The target is a DUF3892 domain-containing protein from Bacillales.

Target sequence: MMNNERERFIAAQRNGDGDLTKFQTSSGRVLDYQQALQEVQSGSIAGVNVFKGKDDEMYIRGDADGDPTNNLDQLPQF

Starting nanobody, numbered sequentially along its chain: EVKLVESGGGLVQPGGSLRLSCAASGGTSSYPLAGWYRQTPGKQRDLVADILDGGSTNYGDSVKGRFTISRDNTKNTVYLQMNSLKPEDTAVYYCARKVGLRSGHYKTHRSYWGQGTQVTVSS

This is the structural model for those sequences.
């Protein structure tokens, strides 16, 4: 696999309150939120980035590149 | 329960301006990420702009230079100033507030959405 083709998130799981809890990658891996955060921080997942709030907590958001598939709230459920 | 209410949409001619507002009630005024999205029929919601609680902003390429997102934490409100509007900006605009939640050892991502406000740019 060439290094210039990164994985993407292709699906998400939600809890009973609708919160995003897990992500499925294009290679079939299933990551909880903290694992997903680590992968995004390392640059392994395309179309998303990490930001830090004033609470010093890190969060994942979609890139603002005009690709709506980067919107995590719209990922299919698995 | 957090409620988000969008306002400020309407009909405007090309080249015109609108200012959208998103007021939140029933929660804290401090969300790490707030944003505006837009959707046309048959398509997914597209990120227009977002703003961090520290004031850092991020814009989609198609609106950069024309739209400005801002927040007023004392009013628990997020704004989108839309200038130089074009017909392709026609959409339903949704505001969102996003927060990470921690429950014991687990972290999750919760999003709150408004009901949407129509923006129509037509000559």

All structures and outcomes here are computed predictions, and none comes from a binding experiment.

## Candidate 1: positions 54 and 100

Binder Gly54 to Glu and Gly100 to Leu replace residues that only graze target Lys54 and Tyr59, respectively. Predicted affinity is about unchanged, so the starting design stays. Leu100 meets target Tyr33, Glu57 and Tyr59, but binder Lys107 loses its contacts with target Met58 and Tyr59, which may cancel the gain.

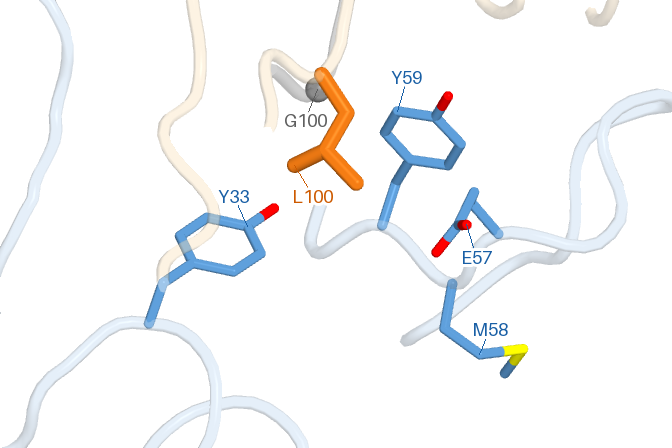
Gly100 to Leu near target Tyr33, Glu57 and Tyr59, with the old residue gray, the new one orange and target residues blue. Each close-up shows one of several predicted models, with close polar atoms joined by dashes; some don't hold up in repeat predictions, and the text doesn't count them.

## Candidate 2: position 33

Binder Leu33 to Ile alters a side chain resting against target Phe51 and Arg61. The modelled interface deteriorates, and no reliable pose emerges. Both residues are hydrophobic and equal in size, so leucine's shape probably matters.

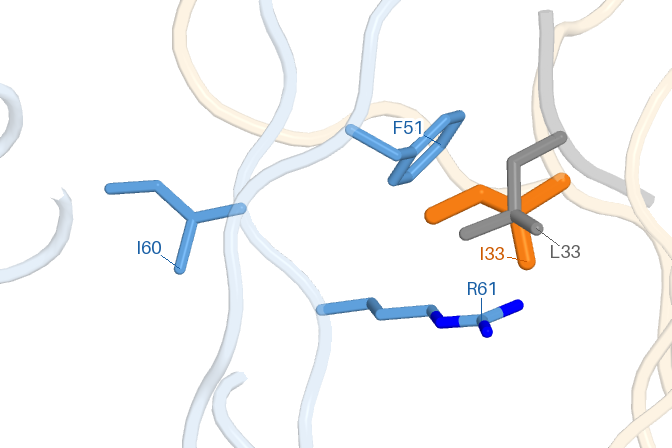
Leu33 to Ile beside target Phe51, Ile60 and Arg61.

## Candidate 3: position 52

Binder Leu52 to Lys puts a charge where leucine touches target Phe51. Predicted affinity falls. The model cannot place this variant confidently, but lysine plausibly suits the aromatic ring less well and may be repelled by nearby target Arg61.

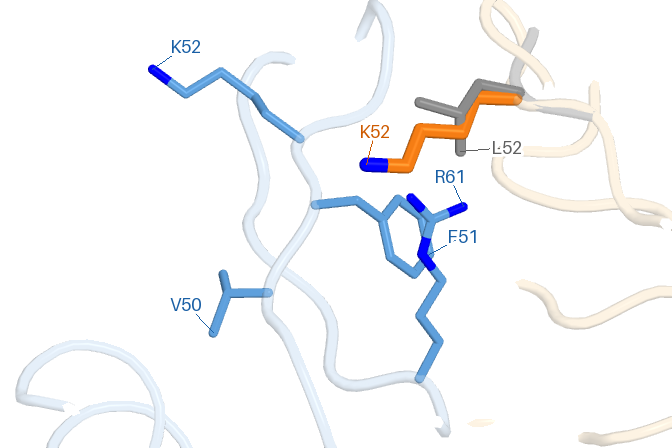
Leu52 to Lys, laid onto the earlier design's pose, near target Phe51, Lys52 and Arg61.

## Candidate 4: position 52

Binder Leu52 to Tyr offers target Phe51 an aromatic neighbour in place of an aliphatic one. This candidate is less likely to bind, by the model. Its pose is uncertain, though a rigid, larger ring may fit poorly in leucine's space.

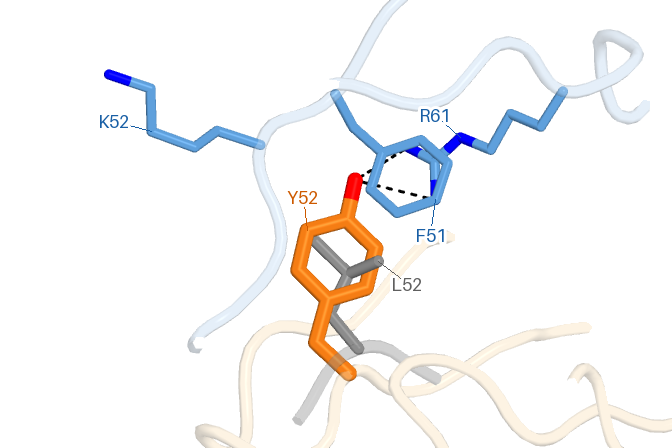
Leu52 to Tyr beside target Phe51, Lys52 and Arg61.

## Candidate 5: position 111

Binder Ser111 to Thr adds a methyl group to a residue hydrogen-bonded to target Asp73. Predicted affinity holds about level, and serine stays. Threonine keeps the bond and lies against Asp73, suggesting that the methyl is tolerated but adds little.

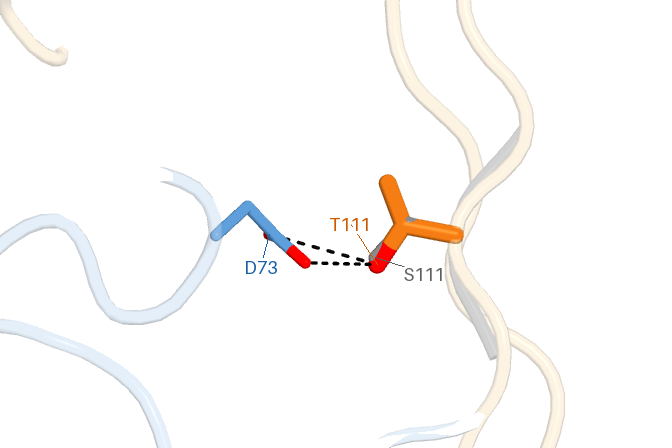
Ser111 to Thr beside target Asp73.

## Candidate 6: position 54

Binder Gly54 to Thr adds a side chain where glycine just brushes target Lys54. The modelled interface improves, making this the best design so far. Thr54 lightly touches target Lys52, Gly53 and Lys54, while binder Asp46 gains contact with target Gly66. These light contacts explain little; threonine may also restrain the loop.

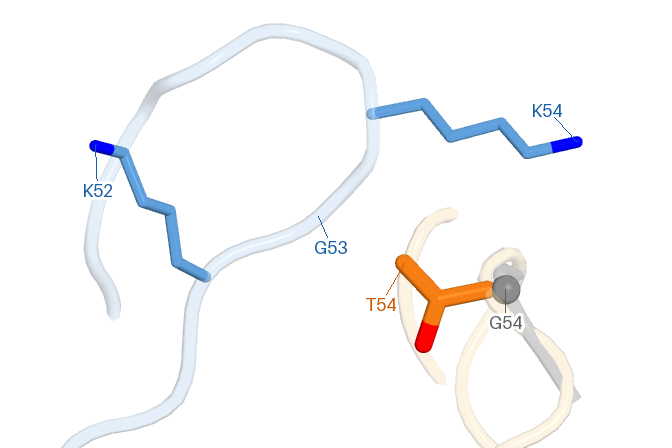
Gly54 to Thr beside target Lys52, Gly53 and Lys54.

## Candidate 7: positions 101 and 111

Binder Leu101 to Asn comes with Ser111 to Lys. The leucine skims target Asp19, and the serine hydrogen-bonds to target Asp73. Together the mutations are predicted to destabilize the complex. There is no dependable pose, and neither can be blamed alone.

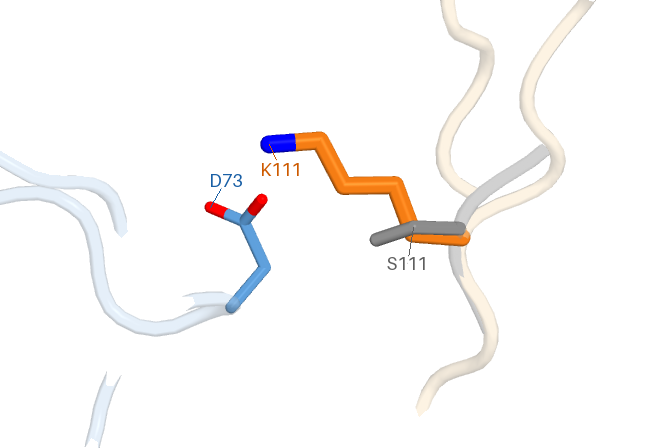
Ser111 to Lys beside target Asp73.

## Candidate 8: position 53

Binder Asp53 to Tyr replaces a residue that lies against target Gly53 and Lys54 and hydrogen-bonds to the latter's backbone. Predicted affinity falls sharply. The pose is unresolved, but a bulky ring probably cannot reproduce aspartate's close polar fit.

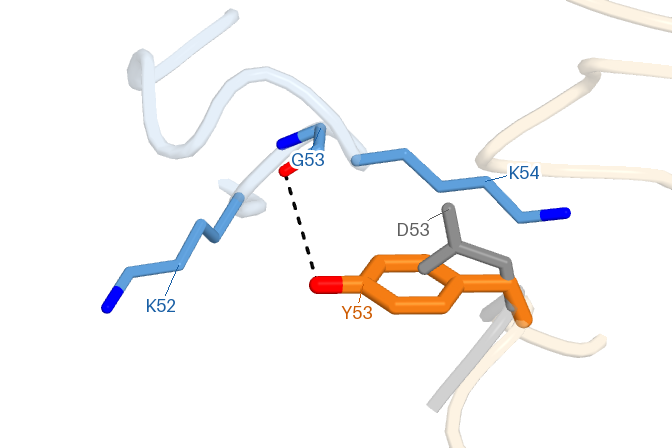
Asp53 to Tyr near target Lys52, Gly53 and Lys54.

## Candidate 9: position 32

Binder Pro32 to Ile changes a residue touching target Phe51 and Tyr59. Predicted affinity rises greatly, and Ile32 joins Thr54 in the best design so far. Isoleucine keeps both aromatic partners, while changes elsewhere include a new hydrogen bond from binder Tyr106 to target Asp19. The branched hydrocarbon may cover the rings better, or removing proline may relax the backbone.

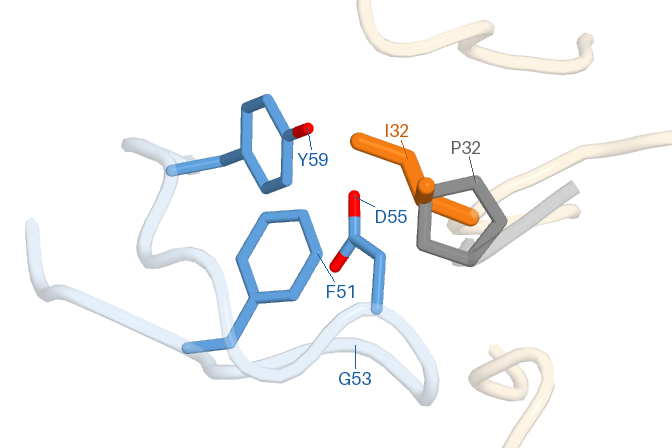
Pro32 to Ile near target Phe51, Gly53, Asp55 and Tyr59.

## Candidate 10: positions 58 and 106

Binder Asn58 to Arg is paired with Tyr106 to Phe. The asparagine contacts target Arg61, and the tyrosine hydrogen-bonds to target Asn15 and Asp19. The modelled interface is about as good as before, so neither mutation is kept. Arg58 bonds to the backbone of target Gly62 but sits near the like-charged Arg61. Phe106 trades its hydrogen bonds for contact with target Thr21. Gains and losses may balance.

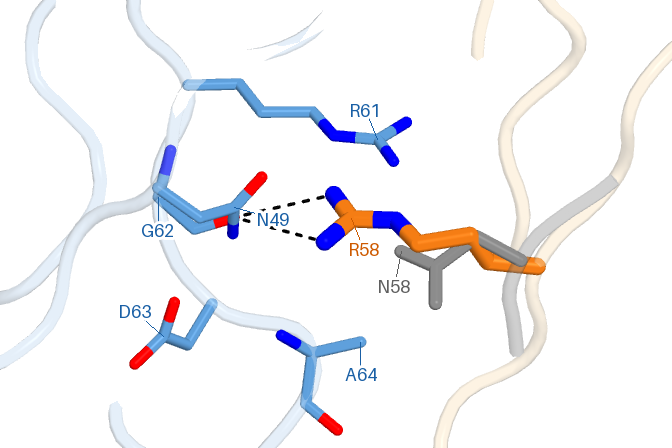
Asn58 to Arg near target Arg61, Gly62 and Ala64.

## Candidate 11: position 100

Binder Gly100 to Ala adds a methyl where glycine scarcely reaches target Tyr59. Predicted affinity hardly moves, and glycine stays. Alanine rests on Tyr59, binder Arg102 switches its salt bridge from target Glu57 to Asp55, and binder Tyr106 loses its bond to target Asp19, apparently an even exchange.

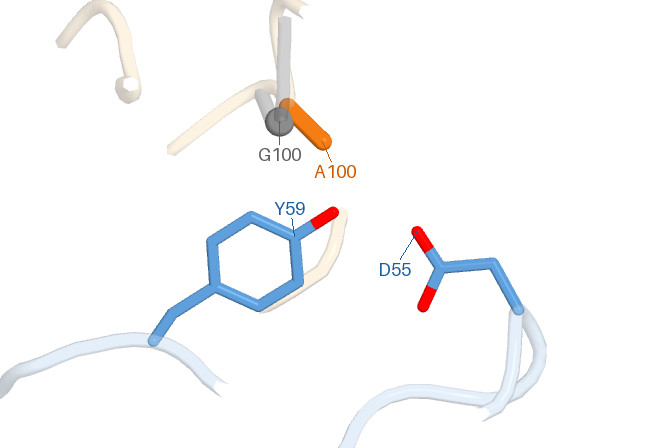
Gly100 to Ala beside target Asp55 and Tyr59.

## Candidate 12: position 100

Binder Gly100 to Met brings a long side chain to the same faint contact with target Tyr59. The modelled interface deteriorates severely. Methionine meets Tyr59, but binder Tyr106 loses its bonds to target Asn15 and Asp19. The loop may rearrange unfavourably, although size alone is no explanation, since leucine is tolerated in candidate 1.

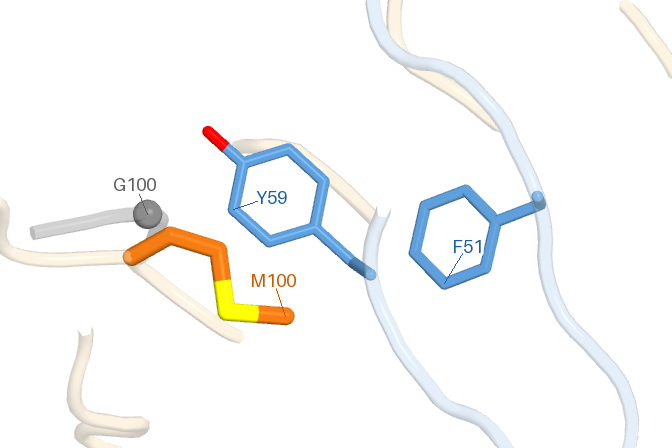
Gly100 to Met beside target Phe51 and Tyr59.

## Candidate 13: position 110

Binder Arg110 to Phe replaces the salt-bridge partner of target Asp17 and Asp19. By the model, this variant is far less likely to bind. It has no trustworthy pose, and the likely cause is the loss of positive charge facing an acidic loop.

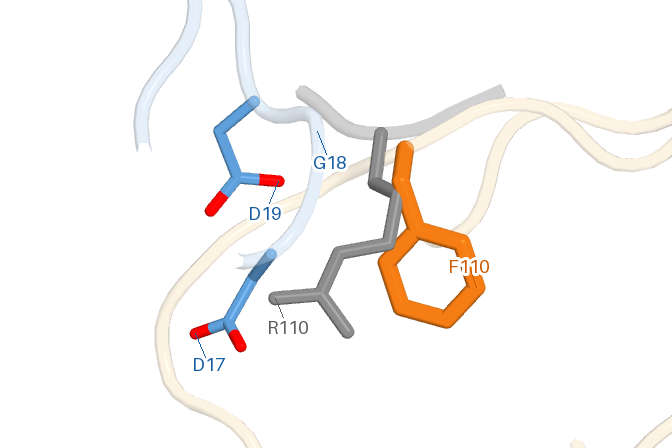
Arg110 to Phe near target Asp17, Gly18 and Asp19.

## Candidate 14: positions 53 and 100

Binder Asp53 to Ser and Gly100 to Ser alter the contact with target Gly53 and Lys54 and the slight touch on target Tyr59. Predicted affinity falls steeply. Ser53 keeps the backbone hydrogen bond to Lys54 but loses the snug fit, while Ser100 bonds to Tyr59. Losing aspartate may be the cost, as candidate 8 suggests, but the two effects are not separated here.

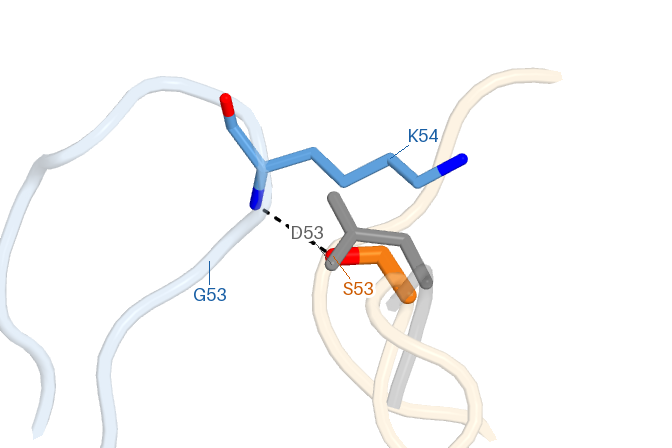
Asp53 to Ser beside target Gly53 and Lys54.

## Candidate 15: position 52

Binder Leu52 to Gly removes the side chain lying against target Phe51. The mutation is predicted to destabilize the complex. Glycine makes no lasting target contact. Taken with the lysine and tyrosine results, this suggests a need for a medium-sized hydrophobic residue.

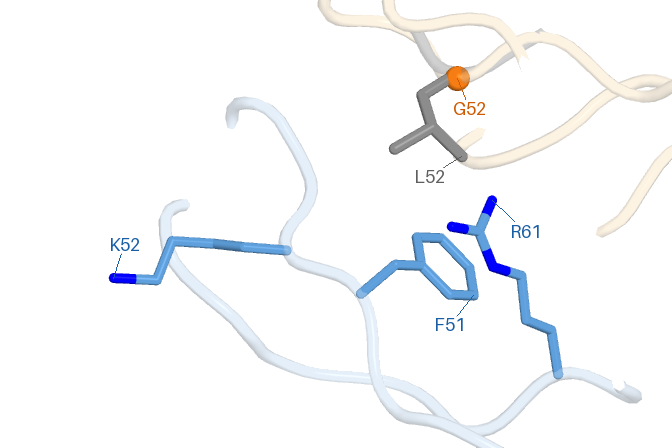
Leu52 to Gly near target Phe51, Lys52 and Arg61.

## Candidate 16: position 98

Binder Lys98 to Leu replaces a residue salt-bridged to target Asp73. Predicted affinity is essentially steady, and lysine is retained. Leucine only brushes target Phe51 and Ile60. The bridge seems dispensable, perhaps because binder Ser111 and Trp113 also engage Asp73.

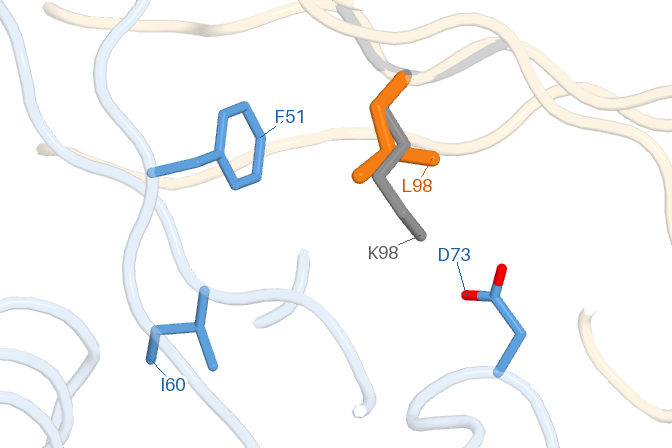
Lys98 to Leu near target Phe51, Ile60 and Asp73.

## Candidate 17: position 32

Binder Ile32 to Asp introduces a charge where isoleucine meets target Phe51 and Tyr59. Binding becomes much less likely, by the model, and the pose is uncertain. Burying a carboxylate against aromatic rings is probably costly.

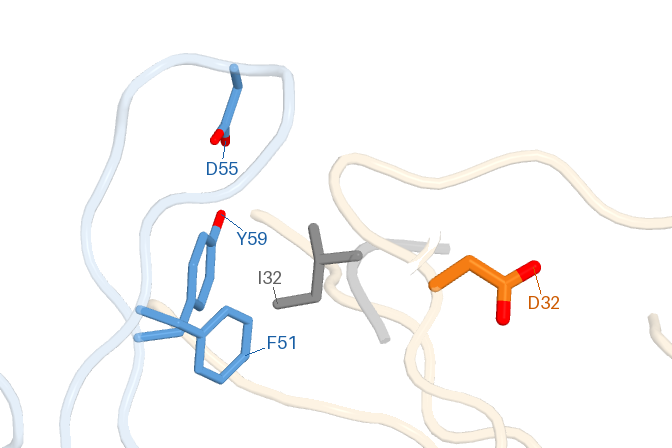
Ile32 to Asp near target Phe51, Asp55 and Tyr59.

## Candidate 18: positions 100 and 109

Binder Gly100 to Ala is combined with His109 to Leu. The glycine grazes target Tyr59, while the histidine contacts target Leu20 and hydrogen-bonds to target Tyr33. The modelled interface improves, and both mutations enter the best design so far. Ala100 touches Tyr59, and Leu109 settles against target Phe51 and Tyr59. Since alanine alone changes little, leucine's hydrophobic contact probably supplies the gain, possibly with alanine's help.

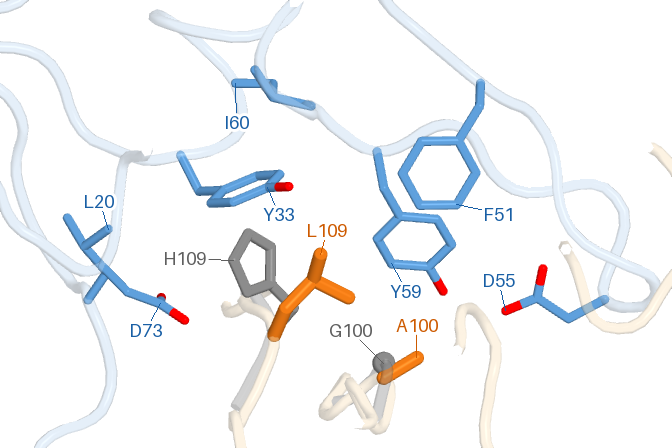
His109 to Leu and Gly100 to Ala near target Leu20, Tyr33, Phe51 and Tyr59.

## Candidate 19: position 32

Binder Ile32 to Trp enlarges a residue now contacting target Phe51, Gly53 and Tyr59. The change is predicted to destabilize the complex strongly. Tryptophan reaches target Lys54 and hydrogen-bonds to target Asp55 but leaves Phe51, while binder Asp53 and Thr54 lose contacts. The large ring probably crowds out these neighbours.

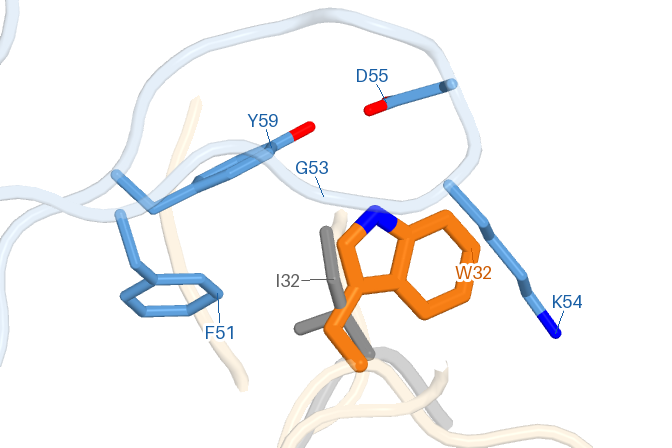
Ile32 to Trp near target Phe51, Gly53, Lys54, Asp55 and Tyr59.

## The best design and what the target favors

Candidate 18 is the best overall, carrying binder mutations Pro32 to Ile, Gly54 to Thr, Gly100 to Ala and His109 to Leu. Its interface is confidently modelled, and its predicted affinity is far above that of the start.

Final sequence: EVKLVESGGGLVQPGGSLRLSCAASGGTSSYILAGWYRQTPGKQRDLVADILDTGSTNYGDSVKGRFTISRDNTKNTVYLQMNSLKPEDTAVYYCARKVALRSGHYKTLRSYWGQGTQVTVSS

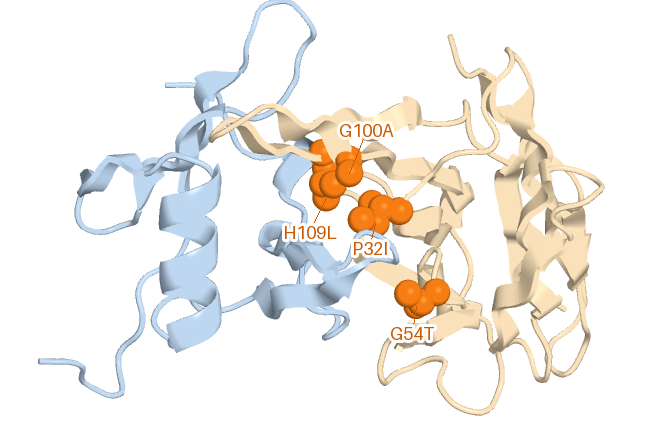
The whole final complex, with the target pale blue, the binder pale orange and side chains that differ from the start as orange spheres.

The predictions favor medium-sized aliphatic side chains around target Phe51 and Tyr59, supplied by binder Ile32, Leu33, Leu52 and Leu109. Shape appears to matter as well as hydrophobicity, since even isoleucine is a poorer fit at position 33. Alanine is accommodated at binder position 100.

Around this patch, the model prefers specific polar partners: binder Asp53 and Thr54 along target Gly53 and Lys54, and a positive Arg110 facing target Asp17 and Asp19. Near target Asp73 it is more tolerant, accepting serine or threonine at binder position 111 and lysine or leucine at 98.

The binder changes that the predictions advise against are aspartate or tryptophan at 32; lysine, tyrosine or glycine at 52; methionine at 100; and aromatic replacements for Asp53 or Arg110.